The target is a PAS domain S-box protein from Mycobacteriales, possibly a single domain of it.

Target sequence: MSLSTSDQLLPDFRRLFNSAPARYIVVDRQWRIVAVTDSAIAGTGLKREDILGKVVTDVFRDNPDDPTANGSQVLRDALERVVNERAGHTLPVQRYDIEINGVFEERYWQPLNEPVFDDSGAVEFIIHGVEDVTASMKSGTVRG

Starting minibinder sequence: PIPSYLAAMFVLGRLLERAKDPEMRKEIEEMMRIVHAQRGNPEKFTDRFFRFRKRIRKRIAEQ

In silico complex, binder last:
């Protein structure tokens, strides 16, 4: 039999979404991860199956070696803002170190949050998109 | 508001997971093709996408 049951019975939507170049993390109203792109977890050592269903700030916890780390609280506040305002936002660059193989690495992110509404107009999901701007922040290079 | 391409595809994918009727599944797949073809210009699929989503959610609720 040459057919794969999952690949042959459905459009390859899961591959299309997962393989997108954008770093997207989709959360529900309890901030649990319901979808991620491959780009969002690339280089982290995280596996999609291990993080689906987990609260996003537990998966991406603050660097415990940095007493000024506040990325998890900034993220939670931003997600609440999307719900309260029923609107998406691009946010200021945020330092949010990521843990790679037990070691926290300095990272800077440009976030964009987008609501997904149910038919009643309530926020059902939030798509949390980020661009890694660490190289730009460390170089200080001005782009014209 | 105009949904991003990936937001639209995420929503359609979740509808496809819920749809049991083969004809409804084909309609969702066709909407995915339309959205994908217009991925650089979300304004071109927005109205059609929202009307489609409302109709399909109703049909899913009735299955």
């Amino acid at each position: 039999m040459s057919l794969s049951t999952s690949d042959q019975l459905l459009p390859d939507f899961r591959r299309l979404f997962n393989s997108a170049p954008a770093r997207y993390i989709v959360v529900d109203r309890q901030w649990r991860i319901v979808a991620v792109t491959d780009s969002a977890i690339a280089g982290t050592g995280l596996k999609r199956e291990d993080i689906l269903g987990k609260v996003v700030t537990d998966v991406f916890r603050d660097n415990p070696d940095d007493p000024t780390a506040n990325g998890s609280q900034v993220l939670r506040d931003a997600l609440e803002r999307v719900v309260n305002e029923r609107a998406g936002h691009t946010l200021p660059v945020q330092r949010y170190d990521i843990e790679i193989n037990g070691v926290f690495e300095e990272r800077y992110w440009q976030p964009l949050n987008e609501p997904v509404f149910d038919d009643s107009g309530a926020v059902e999901f939030i798509i949390h998109g980020v661009e890694d701007v660490t190289a730009s922040m460390k170089s200080g290079t001005v782009r014209g | 508001p105009i949904p991003s391409y990936l937001a639209a595809m995420f929503v359609l994918g979740r509808l496809l997971e819920r749809a049991k009727d083969p004809e409804m599944r084909k309609e969702i797949e066709e909407m995915m093709r339309i959205v994908h073809a217009q991925r650089g210009n979300p304004e071109k699929f927005t109205d059609r996408f929202f009307r489609f989503r409302k109709r399909i959610r109703k049909r899913i609720a009735e299955q």

All structures and outcomes here come from computational prediction, not measurement, and real binding may differ.

Trial 1 makes the mutations E17R and R57E in the starting binder, which serves as the parent, meaning the best design so far. E17, in helix 1, only grazes target R14, while R57, in helix 3, forms salt bridges with target D119 and E124. The modelled interaction gets much weaker, and the parent is kept. The variant has no reliable placement on the target. Each mutation probably sets like charges against each other, though their effects cannot be separated.

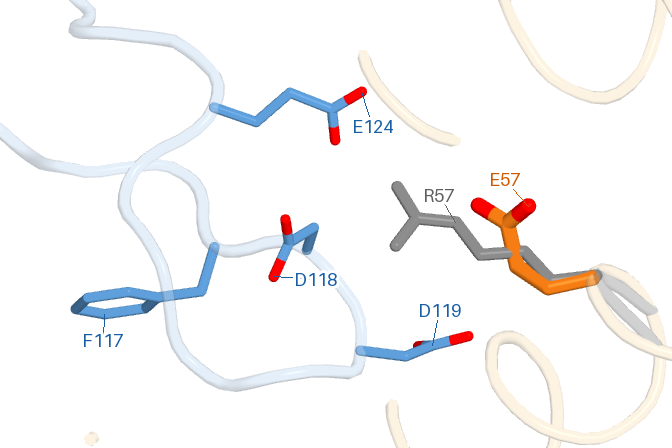
R57E laid onto the parent's pose near target F117, D118, D119 and E124, with the old side chain gray, the new one orange and target residues blue. Dashes in these pictures mark polar contacts in a single prediction; the discussion ignores those that don't recur across predictions.

Trial 2 combines F10W and R53Q. F10, in helix 1, rests on target V26, V34, A35 and F125. R53, in helix 3, hydrogen bonds to the backbone of target F117 and pairs with target D119. The modelled interface improves, and this variant becomes the parent. In a shifted pose, W10 contacts target F13, F17, V26, V34 and V116, while Q53 lies against target D118 and D119 and hydrogen bonds to the D119 backbone. Binder P1, L6 and A7 gain contacts with target F117, I127 and V116, respectively, although L6 leaves target A20 and R57 loses its salt bridge to D119. The larger ring may fill the hydrophobic patch better, but this trial cannot credit either mutation alone.

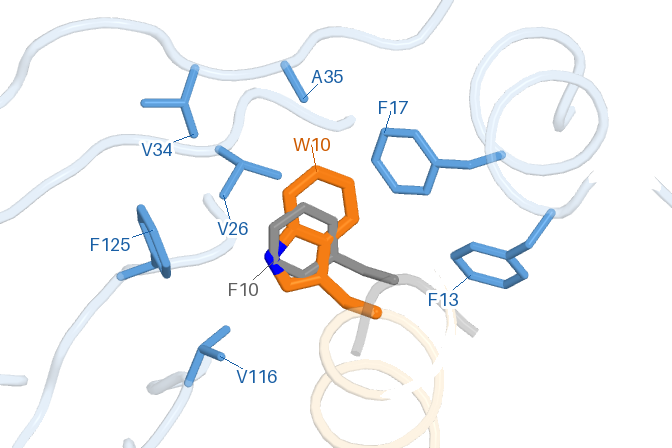
F10W among target F13, F17, V26, V34, A35, V116 and F125.

Trial 3 introduces R14G and E17L in helix 1. The binder's R14 leans on target F125, and its E17 now forms a salt bridge with the target's R14. The pair is predicted to be strongly deleterious and is dropped. No dependable pose emerges. Glycine removes the side chain covering F125 and may loosen the helix, while leucine cannot pair with arginine, so either could be responsible.

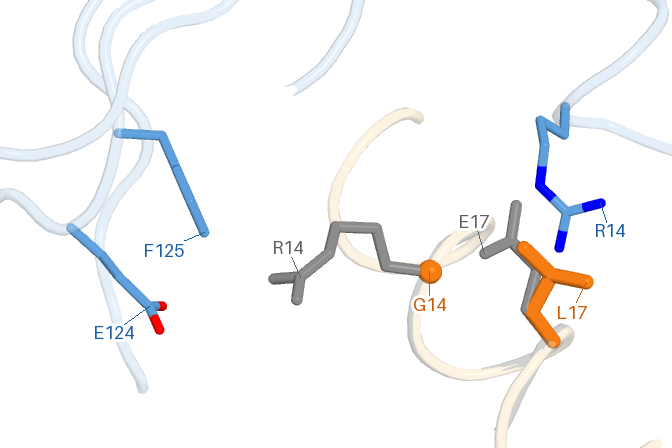
E17L and R14G laid onto the parent's pose, with target R14, E124 and F125.

Trial 4 tests Q53R, restoring the starting residue. Q53 sits against target D118 and D119, with a hydrogen bond to the D119 backbone. The modelled interface deteriorates sharply, so glutamine stays. R53 forms a salt bridge with D119 and hydrogen bonds to the backbone of target F117 and D118, but the pose shifts, pulling binder F50 off F117 and ending the packing of binder R57 on D119. With W10 present, the shorter glutamine seems to let helix 3 sit better against this loop. An added salt bridge need not make up for lost packing nearby.

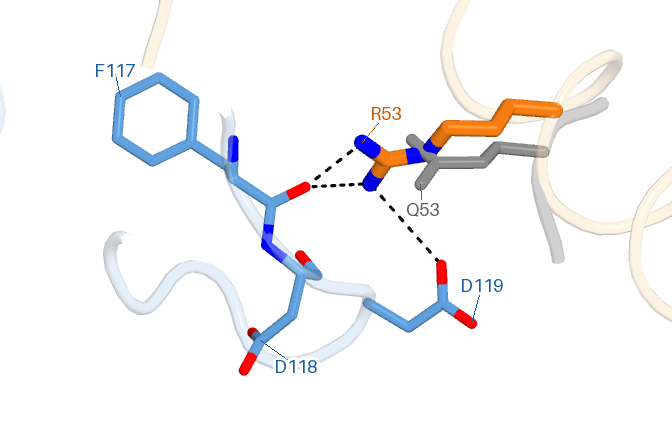
Q53R beside target F117, D118 and D119.

In trial 5, the mutations are P1A and F50L. The N-terminal P1 touches target F117, and F50, in helix 3, touches both F117 and target D119. The modelled interaction becomes far weaker, and neither mutation is kept. The model cannot place this binder with confidence. Both replacements take a ring away from F117, which may leave it poorly covered.

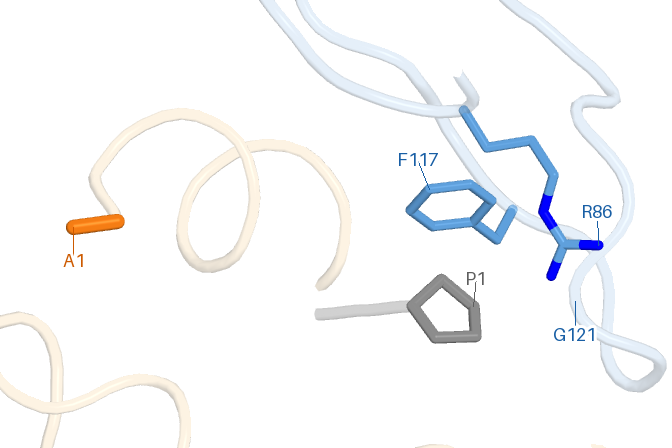
P1A laid onto the parent's pose, with target R86, F117 and G121.

Trial 6 pairs A7E with F50L. A7, in helix 1, lies against target V116, and F50 against target F117 and D119. A large deterioration of the modelled interface follows, leaving the parent unchanged. The binding position is again uncertain. Glutamate may be too long for the space beside V116, but the loss of the F50 ring could also contribute.

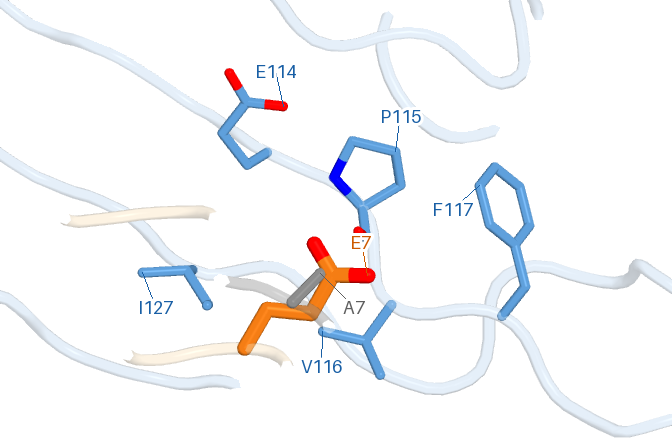
A7E near target E114, P115, V116, F117 and I127.

Trial 7 brings A7M and M9F into helix 1, where A7 meets target V116 and M9 meets target F13. Together they are predicted to be highly deleterious and are discarded. No convincing pose is found. Both new residues are hydrophobic but bulkier, so crowding is a plausible cause, at either position or both.

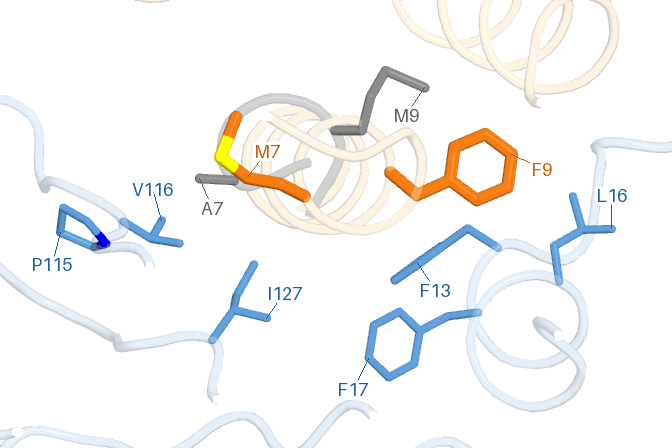
A7M and M9F with target F13, L16, F17, P115, V116 and I127.

Trial 8 makes V11Y and I34V. V11, in helix 1, only brushes target V116 and F117, and I34, in helix 2, has no consistent contact with the target. The modelled interaction gets stronger, and both mutations pass into the new parent. Y11 packs against target V116 and F125 and hydrogen bonds to target E124, while V34 stays out of the interface. Binder Q53 gains a hydrogen bond to the F117 backbone, and R57 trades its packing on target D119 for a salt bridge. The contacts point to tyrosine, whose ring and hydroxyl can serve neighboring nonpolar and acidic residues, although it is not tested apart from I34V.

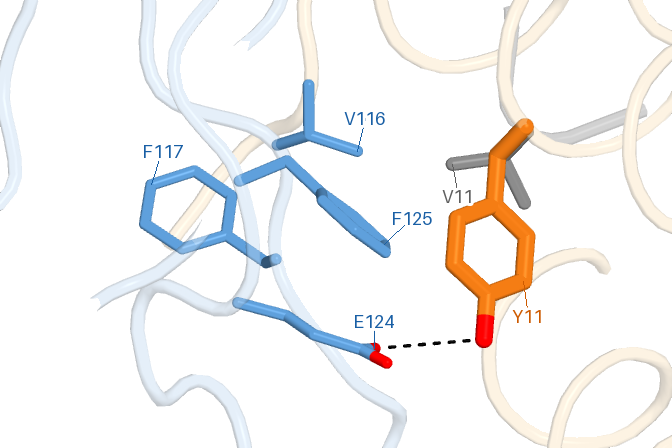
V11Y beside target V116, F117, E124 and F125.

Trial 9 tries Y11F with E17W. Y11 contacts target V116, F125 and E124, and E17 pairs with target R14. The modelled interface deteriorates greatly, so Y11 and E17 remain. The variant lacks a well-defined pose. Phenylalanine has no hydroxyl to offer E124, and tryptophan has no charge to offer R14. Either loss might explain the result.

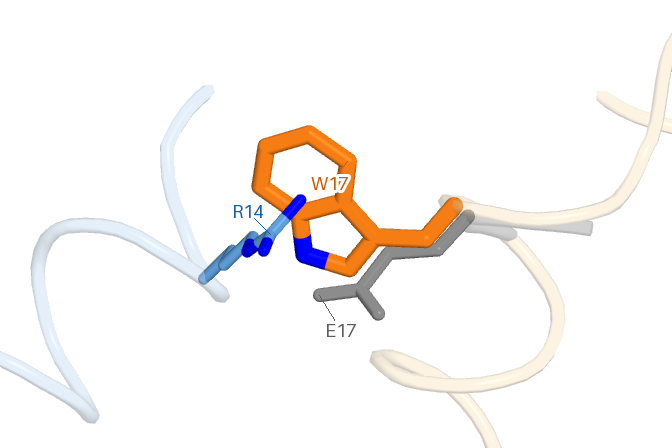
E17W laid onto the parent's pose, next to target R14.

Trial 10 combines I2A and A7E. I2, in the N-terminal loop, makes only glancing contact with target F117, while A7 sits on target V116. The modelled interaction is much weaker, and the parent stands. The binder adopts a different pose, in which E7 touches target T141 and A2 has no lasting contact. This suggests that glutamate does not fit the original site, though I2A may play a part.

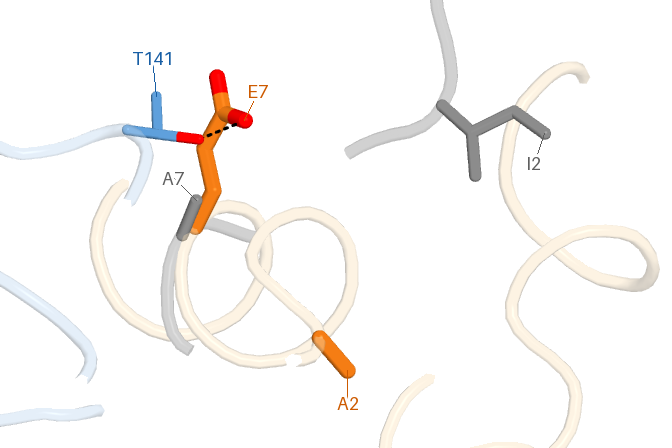
A7E and I2A near target T141, with the old binder laid onto the new pose.

Trial 11 tests A7R alone, replacing the methyl group that touches target V116. The mutation is predicted to be severely deleterious and is rejected. The model finds no trustworthy arrangement of the two chains. Since variants with acidic, hydrophobic and basic long side chains here all fare badly, size is a likelier obstacle than charge.

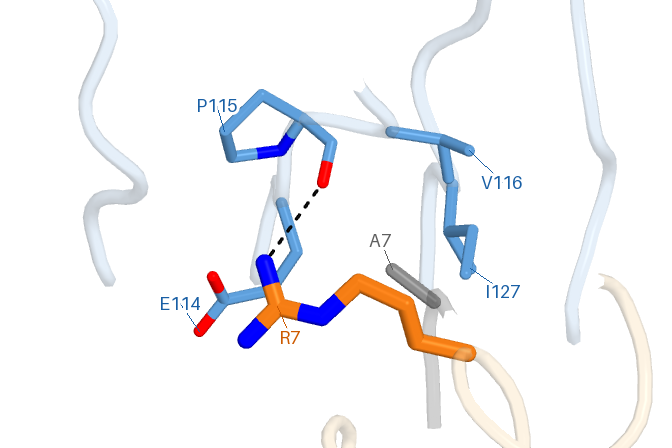
A7R near target E114, P115, V116 and I127.

Trial 12 tests A7S at the same contact between alanine and target V116. The modelled interface improves, and S7 is carried forward. Serine still packs against V116 and is probably small enough to preserve the close approach of helix 1. No new hydrogen bond appears, so the contacts do not explain its advantage over alanine.

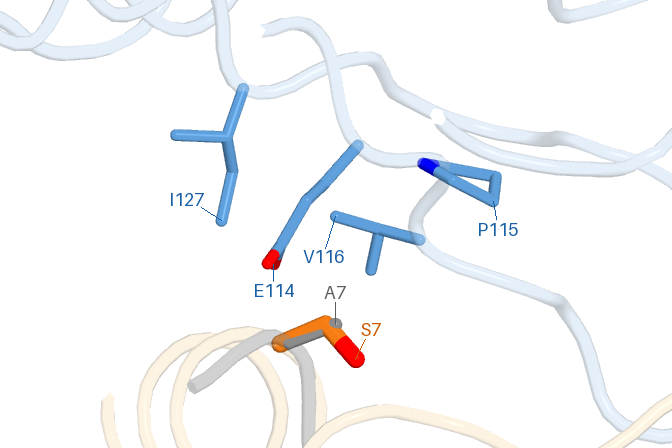
A7S near target E114, P115, V116 and I127.

Trial 13 introduces K26R and E30R in helix 2, where neither original residue has a steady contact with the target. The pair is predicted to be neutral, and the parent is retained. Neither arginine engages the target, which probably explains why even a charge reversal is tolerated.

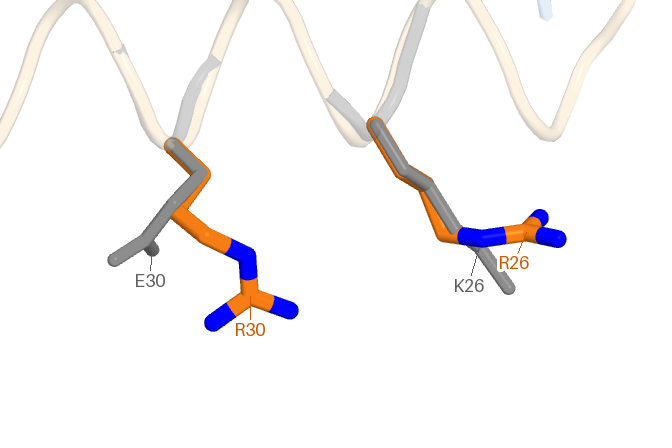
K26R and E30R, with the old binder laid onto the new pose and no target residue close enough to draw.

In trial 14, I2V accompanies K26R. I2 skims target F117, and K26 lies outside the interface. The modelled interaction is essentially unchanged, so neither is adopted. V2 keeps the same faint contact and R26 adds none, as might be expected of conservative substitutions at the periphery.

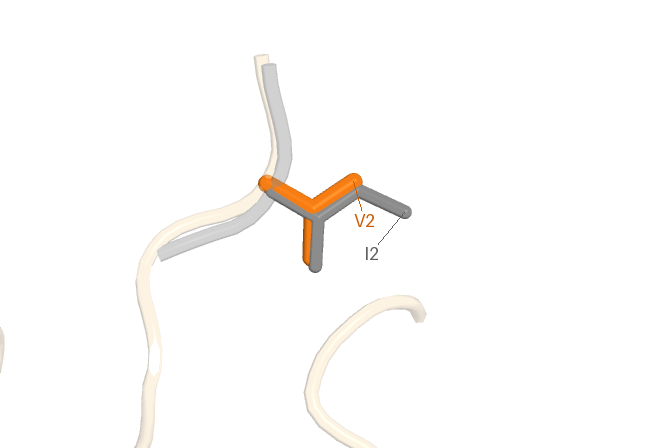
I2V, with no target residue close enough to draw.

Trial 15 makes L6A in helix 1, where leucine packs against target Y24 and I127. The modelled interaction weakens drastically, and L6 is kept. With alanine, the binder has no reliable pose. The short side chain probably leaves a gap against these strand residues, so this position appears to need hydrophobic bulk even though its neighbor, position 7, does best small.

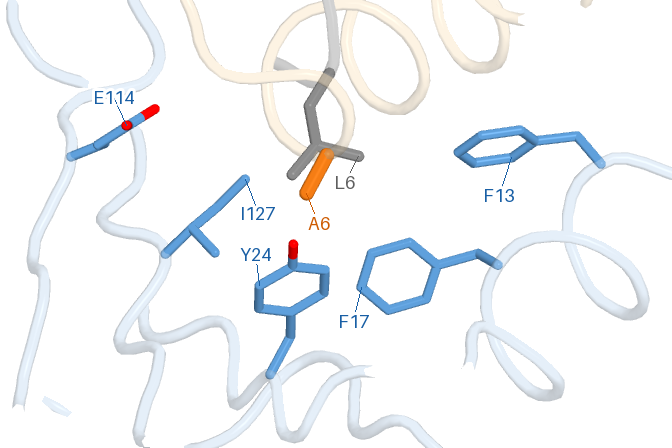
L6A among target F13, F17, Y24, E114 and I127.

Trial 16 isolates K26R, at a helix 2 lysine with no regular target contact. The modelled interface stays about the same, as does the choice of parent. Arginine preserves the charge and likewise finds no partner on the target.

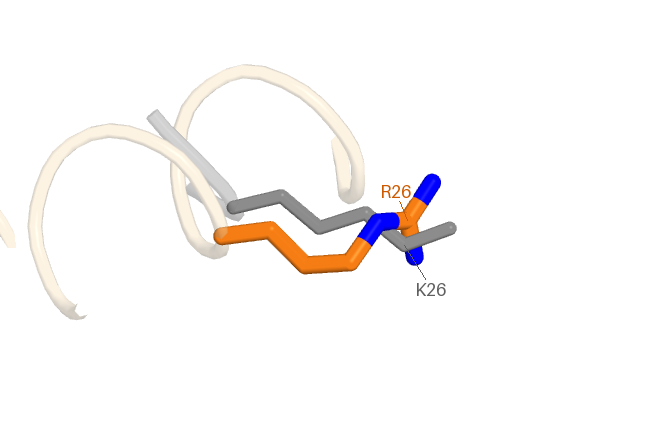
K26R, with no target residue close enough to draw.

Trial 17 pairs I2V with Q38L. I2 lightly touches target F117, while Q38, in helix 2, has no persistent contact. These mutations are predicted to be neutral and are not carried forward. V2 still grazes F117, and L38 remains uninvolved, so the added hydrophobic surface apparently has nothing on the target to cover.

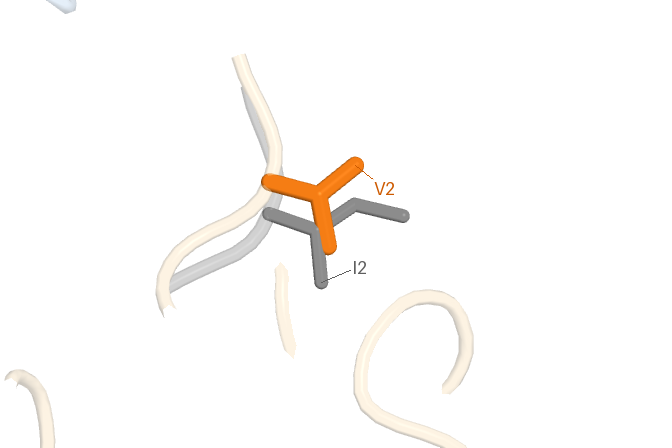
I2V, with no target residue near enough to be shown.

Trial 18 tests R57S in helix 3, at the arginine that forms salt bridges with target D119 and E124. The modelled interface deteriorates substantially, and R57 stays. Serine scarcely reaches D119. Binder Y11 also loses its hydrogen bond to E124 and its contact with target F125, and binder P1 leaves target G121. The long, positive side chain therefore seems to support neighboring contacts as well as its own, consistent with the poor outcome of the R57E variant.

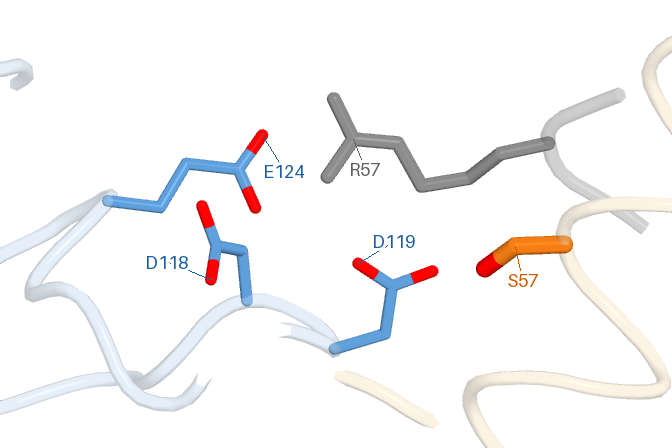
R57S near target D118, D119 and E124.

Trial 19 tests E30R alone, at a helix 2 glutamate that does not steadily touch the target. The modelled interaction gets neither appreciably stronger nor weaker, and the parent is kept. R30 also stays clear of the interface, so the charge here seems to matter little.

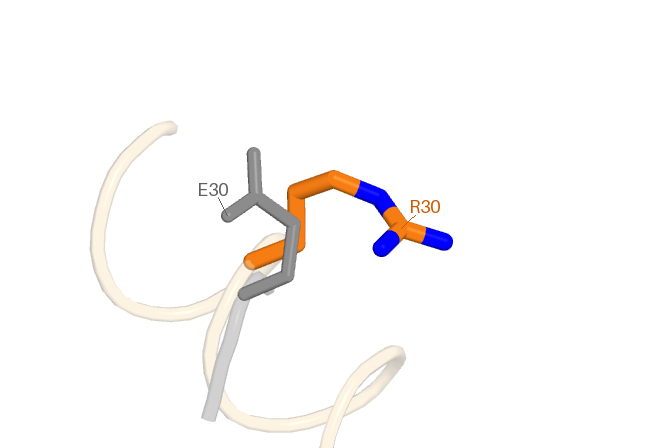
E30R, with no target residue close enough to draw.

The best design overall is the trial 12 variant, carrying A7S, F10W, V11Y, I34V and R53Q. Its modelled interaction is far stronger than that of the starting binder, and its interface is predicted with confidence.

Final sequence: PIPSYLSAMWYLGRLLERAKDPEMRKEIEEMMRVVHAQRGNPEKFTDRFFRFQKRIRKRIAEQ

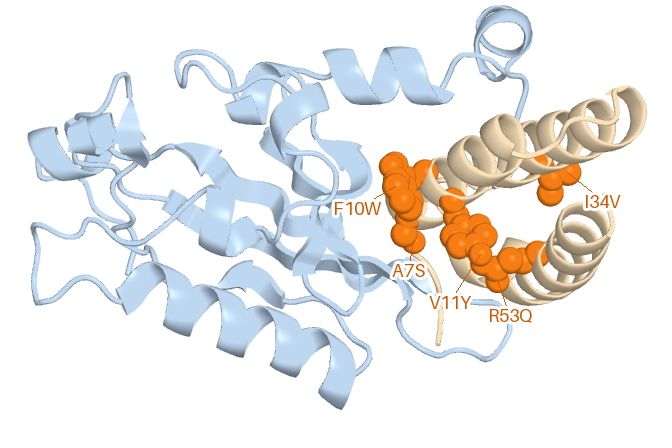
The final complex, with the target pale blue, the binder pale orange and the side chains that differ from the start as orange spheres.

Against this target, the predictions favor a helix that covers the hydrophobic patch with large side chains at selected positions. Binder L6 packs on target Y24 and I127, and W10 spans target F17, V26, V34, A35, V116 and F125. Y11 adds packing on V116 and F125 and a hydrogen bond to target E124. Position 7, against V116, is best kept small, with serine preferred to alanine.

At the target's loop around D118 and D119, the predictions favor glutamine at binder position 53 for backbone hydrogen bonds and arginine at 57 for salt bridges to D119 and E124. The best design also has P1 and F50 on target F117, M9 on target F13, R14 on target F125 and E17 paired with target R14. These look worth preserving, though each is mutated only alongside another position.

The predictions argue against long side chains at position 7, alanine at 6, arginine at 53 alongside W10, and loss of the positive charge at 57. The substitutions tried at the non-contacting positions 26, 30 and 38, like valine at 2, offer no clear predicted gain.